Scientist: The site has a tryptophan in a loop, with a phenylalanine right beside it. It belongs to an endonuclease/exonuclease/phosphatase domain-containing protein, our target for a 64-residue minibinder.

The target sequence is: MRIVSYNLRKHAAGNELEGIASAHGVDALCLQECDSEALPARLHHLQLADATRANRLGLALYVRDERYEILDTQVFAVNKSLHDRVLAPANERLLAALLRDRDSGERVLVGSFHAAPLTAFNSLRRKQIAAAHDGMRSLAPNTPAIMVGDFNYPWFIRGLERHLTTSGYTLKRSDEPTYLRYKFFSGYFDFVTSTGFDVERVDVLPAGASDHRAIRLDAQRAA

The starting binder is: MEYFEHEGVKVPEEDFIEAANSFSKQNPDEGDDEIMARKLVAFLRKEGFSEDEVEFIRLVMFGD

The two are predicted to dock like this:
């Protein structure tokens, strides 16, 4: 299963989505910071499975519906930072889809995730990641799952990896930074957590109009 | 100027990001938050942050 994740920076990179979707072999496109009202129902071979509404930092998910049947979708509210509580609208941090692979008949979960910004505590982001994984499990228990997006967790990622391993999730990041702010600051903000999948590599796509770069990964069912 | 702020302590966002980045480049991530928090505190003191700023940054990165 080939997945692309992209934080659009308040939809600034929205016009790049057609080019990304036309790249052959994309099975799922997971978006963060999108304007859900500007999203087309289709992007080439990809069907819009769901998108958040009335969200300051929108989430969306597109799926190759020729290969993957969309069985269900759900938006999950997770813990907010104190800052987010004051601003009110951004409590929807995960959009998940339950899919069936039409070739194998097997079910899989895919999620678009966006953690609290760097102005929040890393402990809050850890709680949000855990709650999002629980949300994936609640949508379909005992189902292989992939969650991708903007984790806003550029520092101390090995501590996060150890926490996730105890819950059965593994973490994979790219070899290059996915976020650039100013000439001198870059970080690994965008990555994948999964259970029941092997992810060997996460690639970073060429820079566009966002302060994030899109990531692309190939996920294979674990034996 | 953007600030990380909690309970009356303010740290400019740029100062926080620069300190966290410099620390991470100089100190490999050992995967143990207690060890990394102690090393961070020592680094921030050496860089001239006030004790209030040091405690705040430690809480932002590691606290509950």
């Amino acid at each position: 299963m080939r997945i692309v994740s992209y934080n659009l920076r308040k939809h600034a990179a929205g016009n790049e989505l057609e080019g990304i979707a036309s790249a052959h072999g994309v099975d799922a496109l997971c978006l963060q910071e999108c304007d859900s009202e500007a999203l087309p129902a289709r992007l080439h071979h990809l069907q819009l499975a769901d998108a958040t509404r009335a969200n300051r930092l929108g989430l969306a998910l597109y799926v190759r519906d020729e290969r993957y049947e969309i069985l269900d979708t759900q938006v999950f509210a997770v813990n907010k930072s104190l800052h987010d509580r004051v601003l009110a609208p951004a409590n929807e941090r995960l959009l998940a889809a339950l899919l069936r692979d039409r070739d194998s008949g097997e079910r899989v979960l895919v999620g678009s995730f966006h953690a609290a910004p760097l102005t929040a505590f890393n402990s809050l982001r850890r709680k949000q990641i855990a709650a999002a994984h629980d949300g994936m499990r609640s949508l379909a228990p005992n189902t292989p799952a992939i969650m991708v997006g903007d984790f806003n967790y550029p520092w101390f990622i090995r501590g996060l990896e150890r926490h996730l391993t105890t819950s059965g999730y593994t973490l994979k990041r790219s070899d290059e930074p996915t976020y650039l702010r100013y000439k001198f600051f870059s970080g690994y903000f965008d990555f994948v957590t999964s259970t029941g999948f092997d992810v060997e590599r996460v690639d970073v796509l060429p820079a566009g109009a966002s302060d994030h770069r899109a990531i692309r990964l190939d996920a294979q069912r674990a034996a | 100027m953007e600030y990380f702020e909690h309970e009356g302590v303010k740290v400019p966002e740029e100062d926080f990001i620069e300190a966290a980045n410099s620390f991470s480049k100089q100190n490999p991530d050992e995967g143990d938050d207690e060890i990394m928090a102690r090393k961070l505190v020592a680094f921030l003191r050496k860089e001239g942050f006030s004790e209030d700023e040091v405690e705040f940054i430690r809480l932002v990165m590691f606290g509950d």

How do they meet?

Colleague: That pair is the target's W155 and F156. The binder's helices lie against them, a binder loop reaches R158 and R162, and the third helix also meets F121. Every target residue we discuss is numbered above 100, so lower numbers are the binder's. All structures and outcomes here are computed predictions, with no experimental confirmation. Each round is compared with the reference, the best design so far.

Scientist: Does V60→A enhance affinity over the starting design?

Colleague: Yes, predicted affinity is greatly enhanced, and this becomes the reference. In the third helix, either residue rests against F121 and makes a backbone hydrogen bond with N122. With alanine, F56 also reaches F121, and the G63 backbone bonds to R126. The smaller side chain probably lets this helix settle closer.

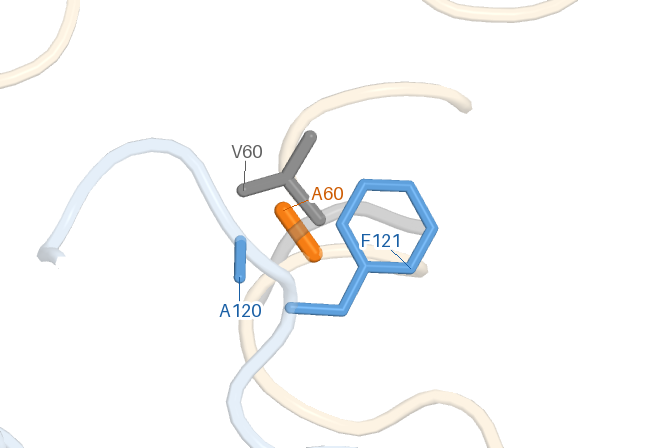
V60→A near target A120 and F121, with the old side chain gray, the new one orange and target residues blue. These views use one predicted model apiece and draw its polar contacts as dashes; the text counts only contacts that most of the models share.

Scientist: Is F62→W favourable or unfavourable for binding?

Colleague: Strongly unfavourable in the prediction, so F62 stays. This third-helix phenylalanine lies against F156. Tryptophan may be too bulky there, but the variant cannot be placed reliably on the target, so its contacts are unknown.

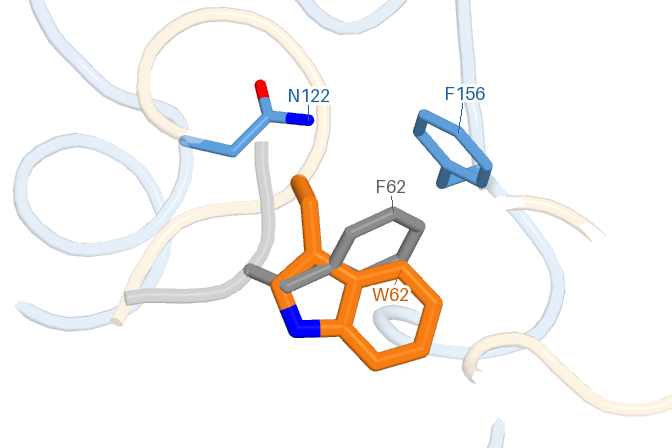
F62→W near target N122 and F156.

Scientist: In what direction, if any, would F56→E move binding?

Colleague: Downward, as modelled, and the reference stands. F56 covers F121 from the third helix, whereas glutamate only grazes it. Contacts appear from F4 to F121 and from E13 to T119, but apparently cannot offset placing a charge beside an aromatic ring.

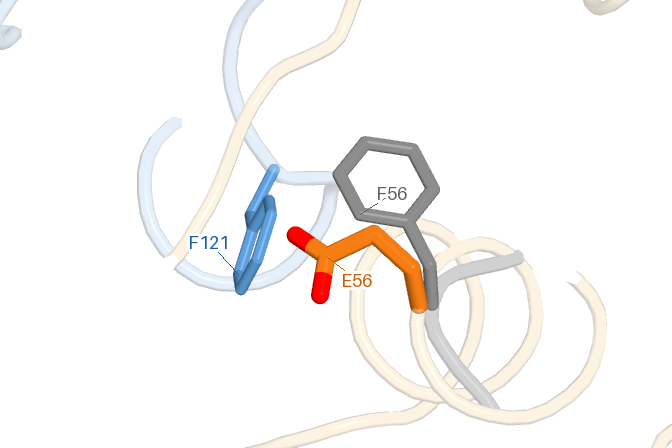
F56→E beside target F121.

Scientist: Does E13→L bind more tightly than the reference?

Colleague: No, predicted affinity is comparable, so the change is not adopted. In the first helix, E13 makes a salt bridge with R181 and a hydrogen bond to Y182. Leucine exchanges these for packing against T119, seemingly an even trade.

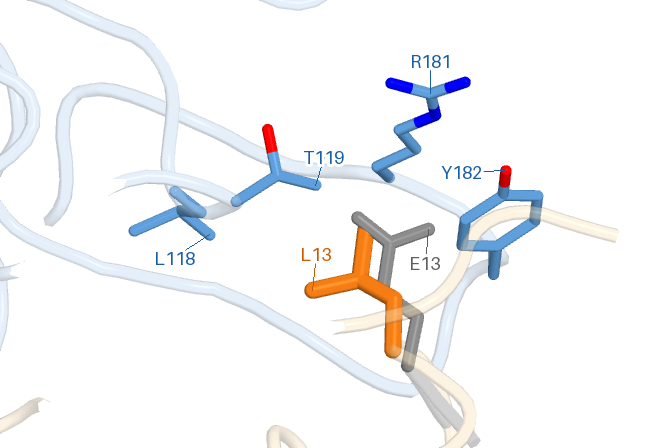
E13→L with target L118, T119, R181 and Y182.

Scientist: Would A20→L help binding or hurt it?

Colleague: It is predicted to help greatly, and joins A60 in the reference. From the first helix, alanine reaches only W155, while leucine spans both W155 and F156. The longer hydrophobic side chain plausibly fills space over the two rings and shields them from water.

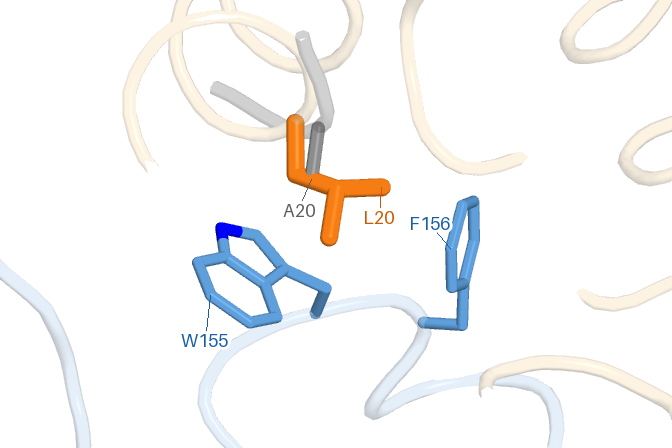
A20→L beside target W155 and F156.

Scientist: Which way does binding go with L20→P + S24→Y + D29→N + D32→L?

Colleague: Steeply downward in the prediction, and none is kept. In the reference, L20 covers the aromatic pair and the loop residue D29 engages F156, I157 and R158, while S24 and D32 only brush W155 and R162, respectively. The variant has no dependable bound arrangement. Proline could disrupt the first helix, but the four changes cannot be separated.

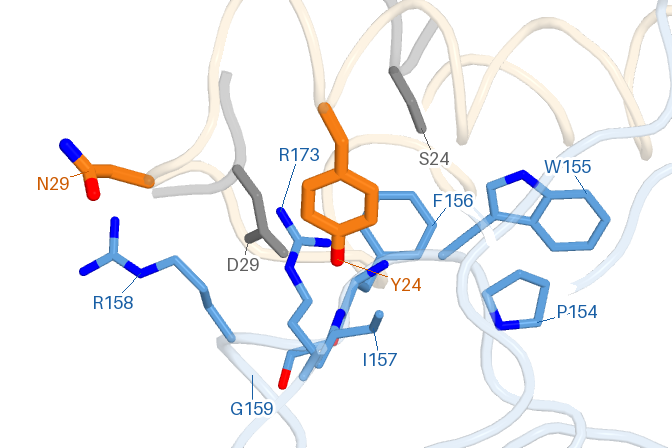
D29→N + S24→Y, with the variant overlaid on the reference pose, near target W155, F156, I157 and R158.

Scientist: Is affinity enhanced by F56→L?

Colleague: No, it is computed to be comparable, and F56 stays. Leucine hardly reaches F121, while E13 gains contact with T119 and I17 with L118. Both leucine and glutamate loosen the F121 contact, yet only glutamate does worse, suggesting that hydrophobic character matters more here than the ring itself.

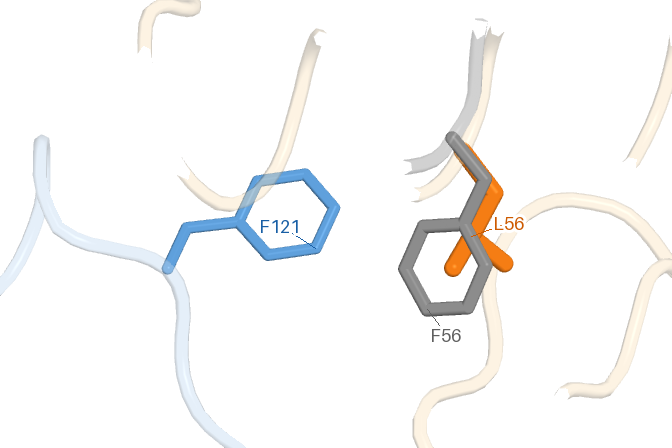
F56→L beside target F121.

Scientist: Is D29→L favourable or unfavourable?

Colleague: Very unfavourable for predicted binding, so the reference holds. D29 lies against F156 and R158 and hydrogen-bonds to the backbone of I157 and R158. Leucine's side chain cannot make those bonds, and it keeps no stable contact. Bonds from N21 to W155 and D33 to H163 also go. New contacts with Y182, and a bond from E30 to the F156 backbone, apparently fail to compensate.

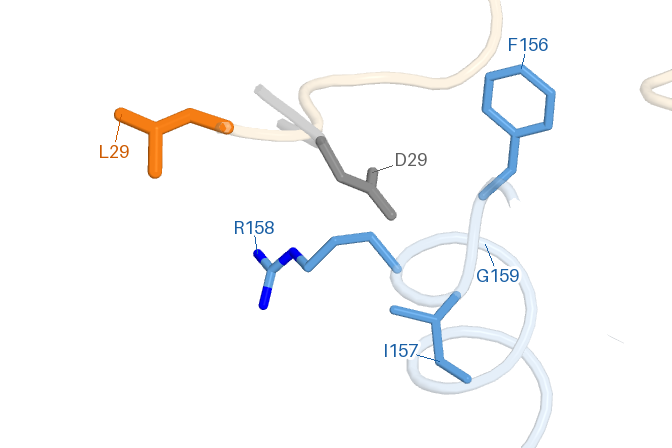
D29→L with target F156, I157, R158 and G159.

Scientist: Where would F16→M + E18→K + L20→V + G31→E move binding?

Colleague: Downward, by prediction, so the set is dropped. M16 loses the phenylalanine's contact with W155, and E31 loses the glycine's backbone bond to R162. D29 also lets go of F156 and its bonds to the I157 and R158 backbone, perhaps because replacing glycine reshapes the loop. V20 still touches both rings and K18 gains packing against F184, but no single change can be blamed or cleared.

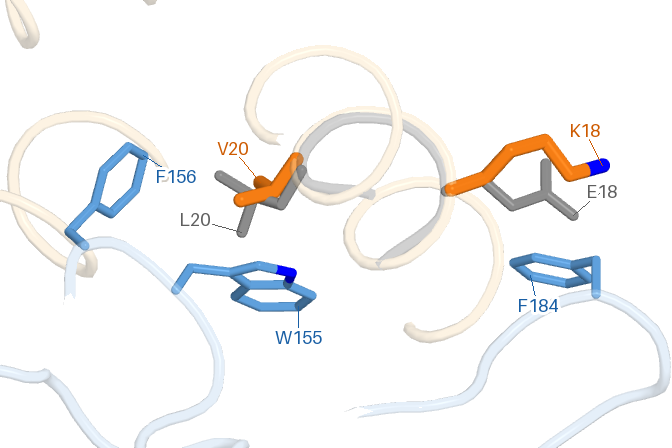
L20→V + E18→K with target W155, F156 and F184.

Scientist: Does D29→I improve on the reference's affinity?

Colleague: No, modelled affinity is greatly diminished, and D29 remains. Like leucine, isoleucine has no lasting hold on the target, and the N21 and D33 hydrogen bonds disappear again. Gains elsewhere, including a salt bridge from E2 to R181, do not rescue it. This stretch of target backbone seems to need a polar partner.

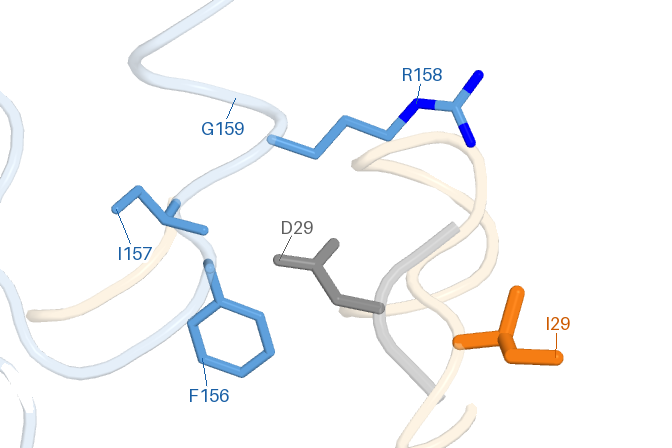
D29→I with target F156, I157, R158 and G159.

Scientist: Does D29→H work for or against binding?

Colleague: Heavily against, as predicted, so it is left out. Histidine makes no consistent target contact, although neighbouring E30 picks up bonds to the F156 and I157 backbone. Polarity alone therefore looks insufficient. Aspartate's short reach and negative charge probably suit the backbone beside the positive R158.

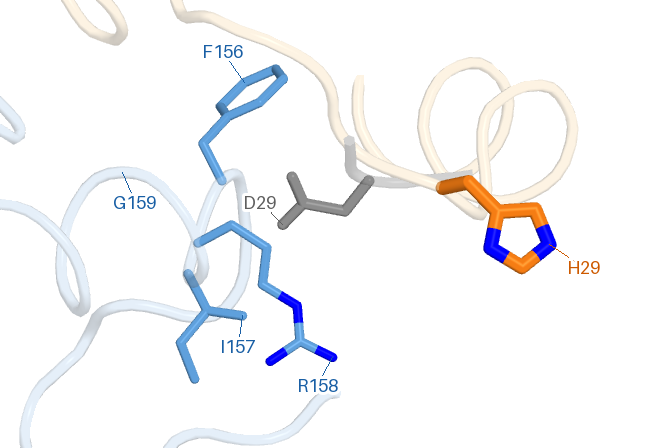
D29→H with target F156, I157, R158 and G159.

Scientist: In what direction does F4→L + E13→L + E18→K + E30→T take binding?

Colleague: Upward in the prediction, and all four enter the reference. In the first strand, L4 keeps the T119 contact but gives up L118. L13 now meets L118, whereas E13 has no steady contact in the outgoing reference. K18 lies against F184, which glutamate only skims, and position 30 remains peripheral.

I17 also gains L118, Y182 and F184, although the bonds from N21 to W155 and D33 to H163 are lost, as is L59's packing against F121. Broader hydrophobic contact along the first helix may explain the gain. The credit belongs to the set, since E13→L alone looks neutral in an earlier reference.

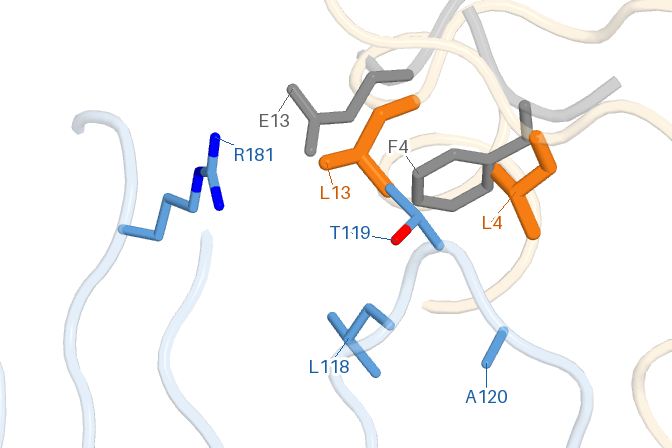
F4→L + E13→L with target L118, T119, A120 and R181.

Scientist: Does Y3→R + L20→Y + D29→L + L59→S enhance affinity?

Colleague: No, expected affinity falls sharply, and the reference is unchanged. Y3 and L59 only graze T119 and F121, respectively, whereas L20 and D29 sit against the loop bearing F156. No trustworthy placement emerges for the variant. D29→L is damaging alone and could be enough, though the others may contribute.

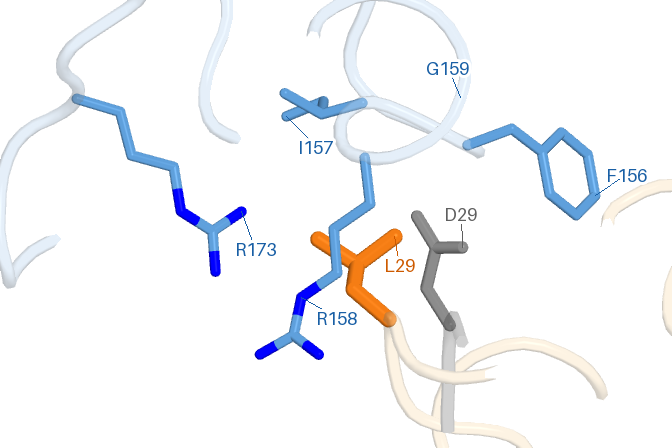
D29→L, with the variant overlaid on the reference pose, near target F156, I157, R158 and G159.

Scientist: Is A60→W favourable for binding, or unfavourable?

Colleague: Unfavourable, as computed, so A60 stays. Tryptophan keeps the F121 and N122 contacts, adds packing against T119 and A120, and bonds to the backbone of L118 and A120. N21 regains its bond to W155. However, L13 and I17 lose L118, and I17 loses Y182. The large ring may win local contacts at the expense of the first helix's fit.

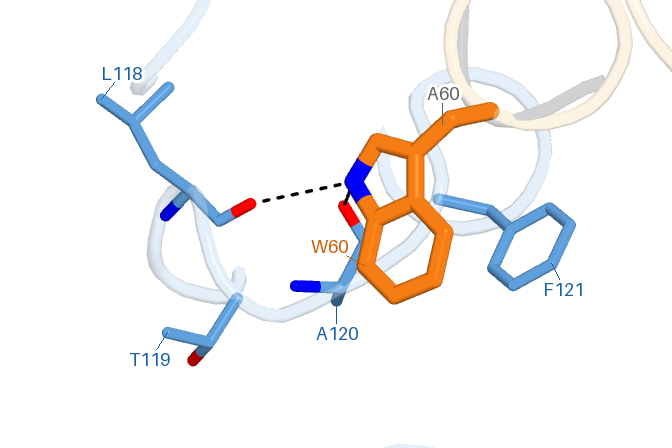
A60→W with target L118, T119, A120 and F121.

Scientist: Which way, if any, does D64→A shift binding?

Colleague: Predicted binding stays put, and D64 is retained. This terminal residue forms a salt bridge with R126 in the starting design, but in the reference it only brushes S123, R126 and K127. Alanine likewise brushes S123 and R126, so there seems little to lose.

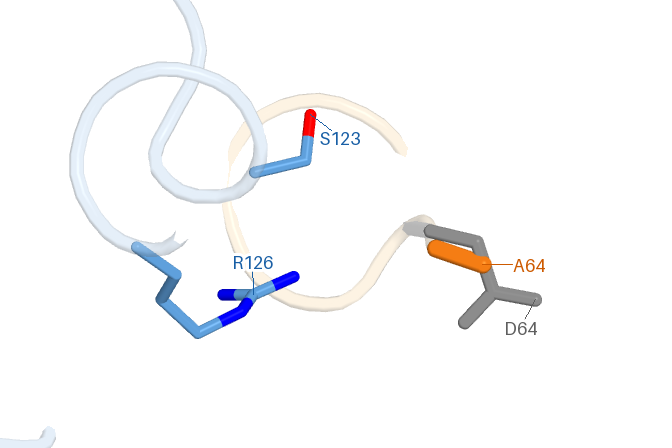
D64→A near target S123 and R126.

Scientist: Does E14→F give higher affinity than the reference?

Colleague: No, the two are predicted to be comparable, so E14 stays. Either residue lies against Y182 and F184 from the first helix. An aromatic ring might seem a better partner for them, and the contacts do not explain why it adds nothing.

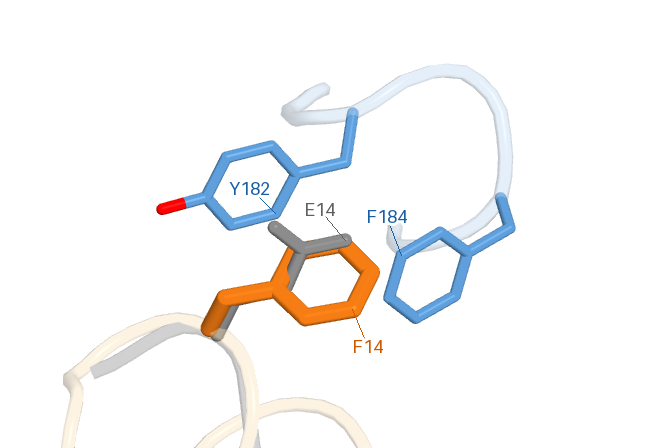
E14→F beside target Y182 and F184.

Scientist: Which design comes out best overall?

Colleague: The one carrying F4→L + E13→L + E18→K + A20→L + E30→T + V60→A. It is predicted to bind far better than the start, with a confidently modelled interface.

Its sequence is: MEYLEHEGVKVPLEDFIKALNSFSKQNPDTGDDEIMARKLVAFLRKEGFSEDEVEFIRLAMFGD

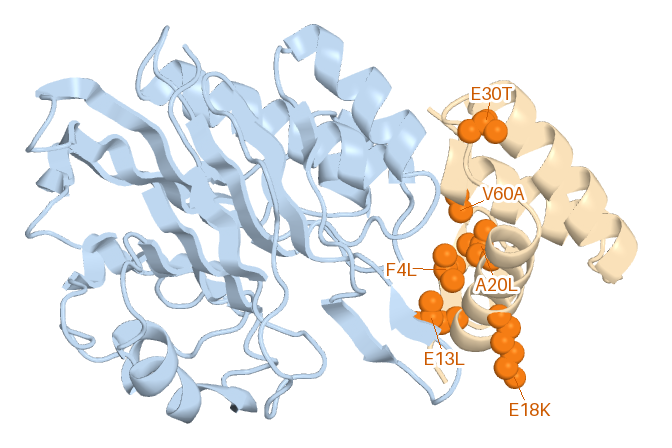
The whole final complex, with the target pale blue, the binder pale orange and side chains that differ from the start as orange spheres.

Scientist: What does this target want from a binder?

Colleague: The predictions favour hydrophobic cover over W155 and F156. Leucine at binder position 20 spans both, surrounded by F16, F23, M36, L40, M61 and F62. They also favour a small residue at 60, where alanine beats valine and tryptophan beside F121, and aspartate at 29, bonded to the backbone of I157 and R158.

Around that core, I17, L13 and K18 extend the first helix's packing across L118, Y182, F184 and F185, though their separate contributions are unresolved. Position 56 accepts phenylalanine or leucine, and positions 14 and 64 tolerate the changes tried.

The predictions argue against leucine, isoleucine or histidine at 29, glutamate at 56, and tryptophan at 60 or 62. Added bulk appears useful where it fills a gap, as at 20, and costly where it disturbs the fit elsewhere, as at 60.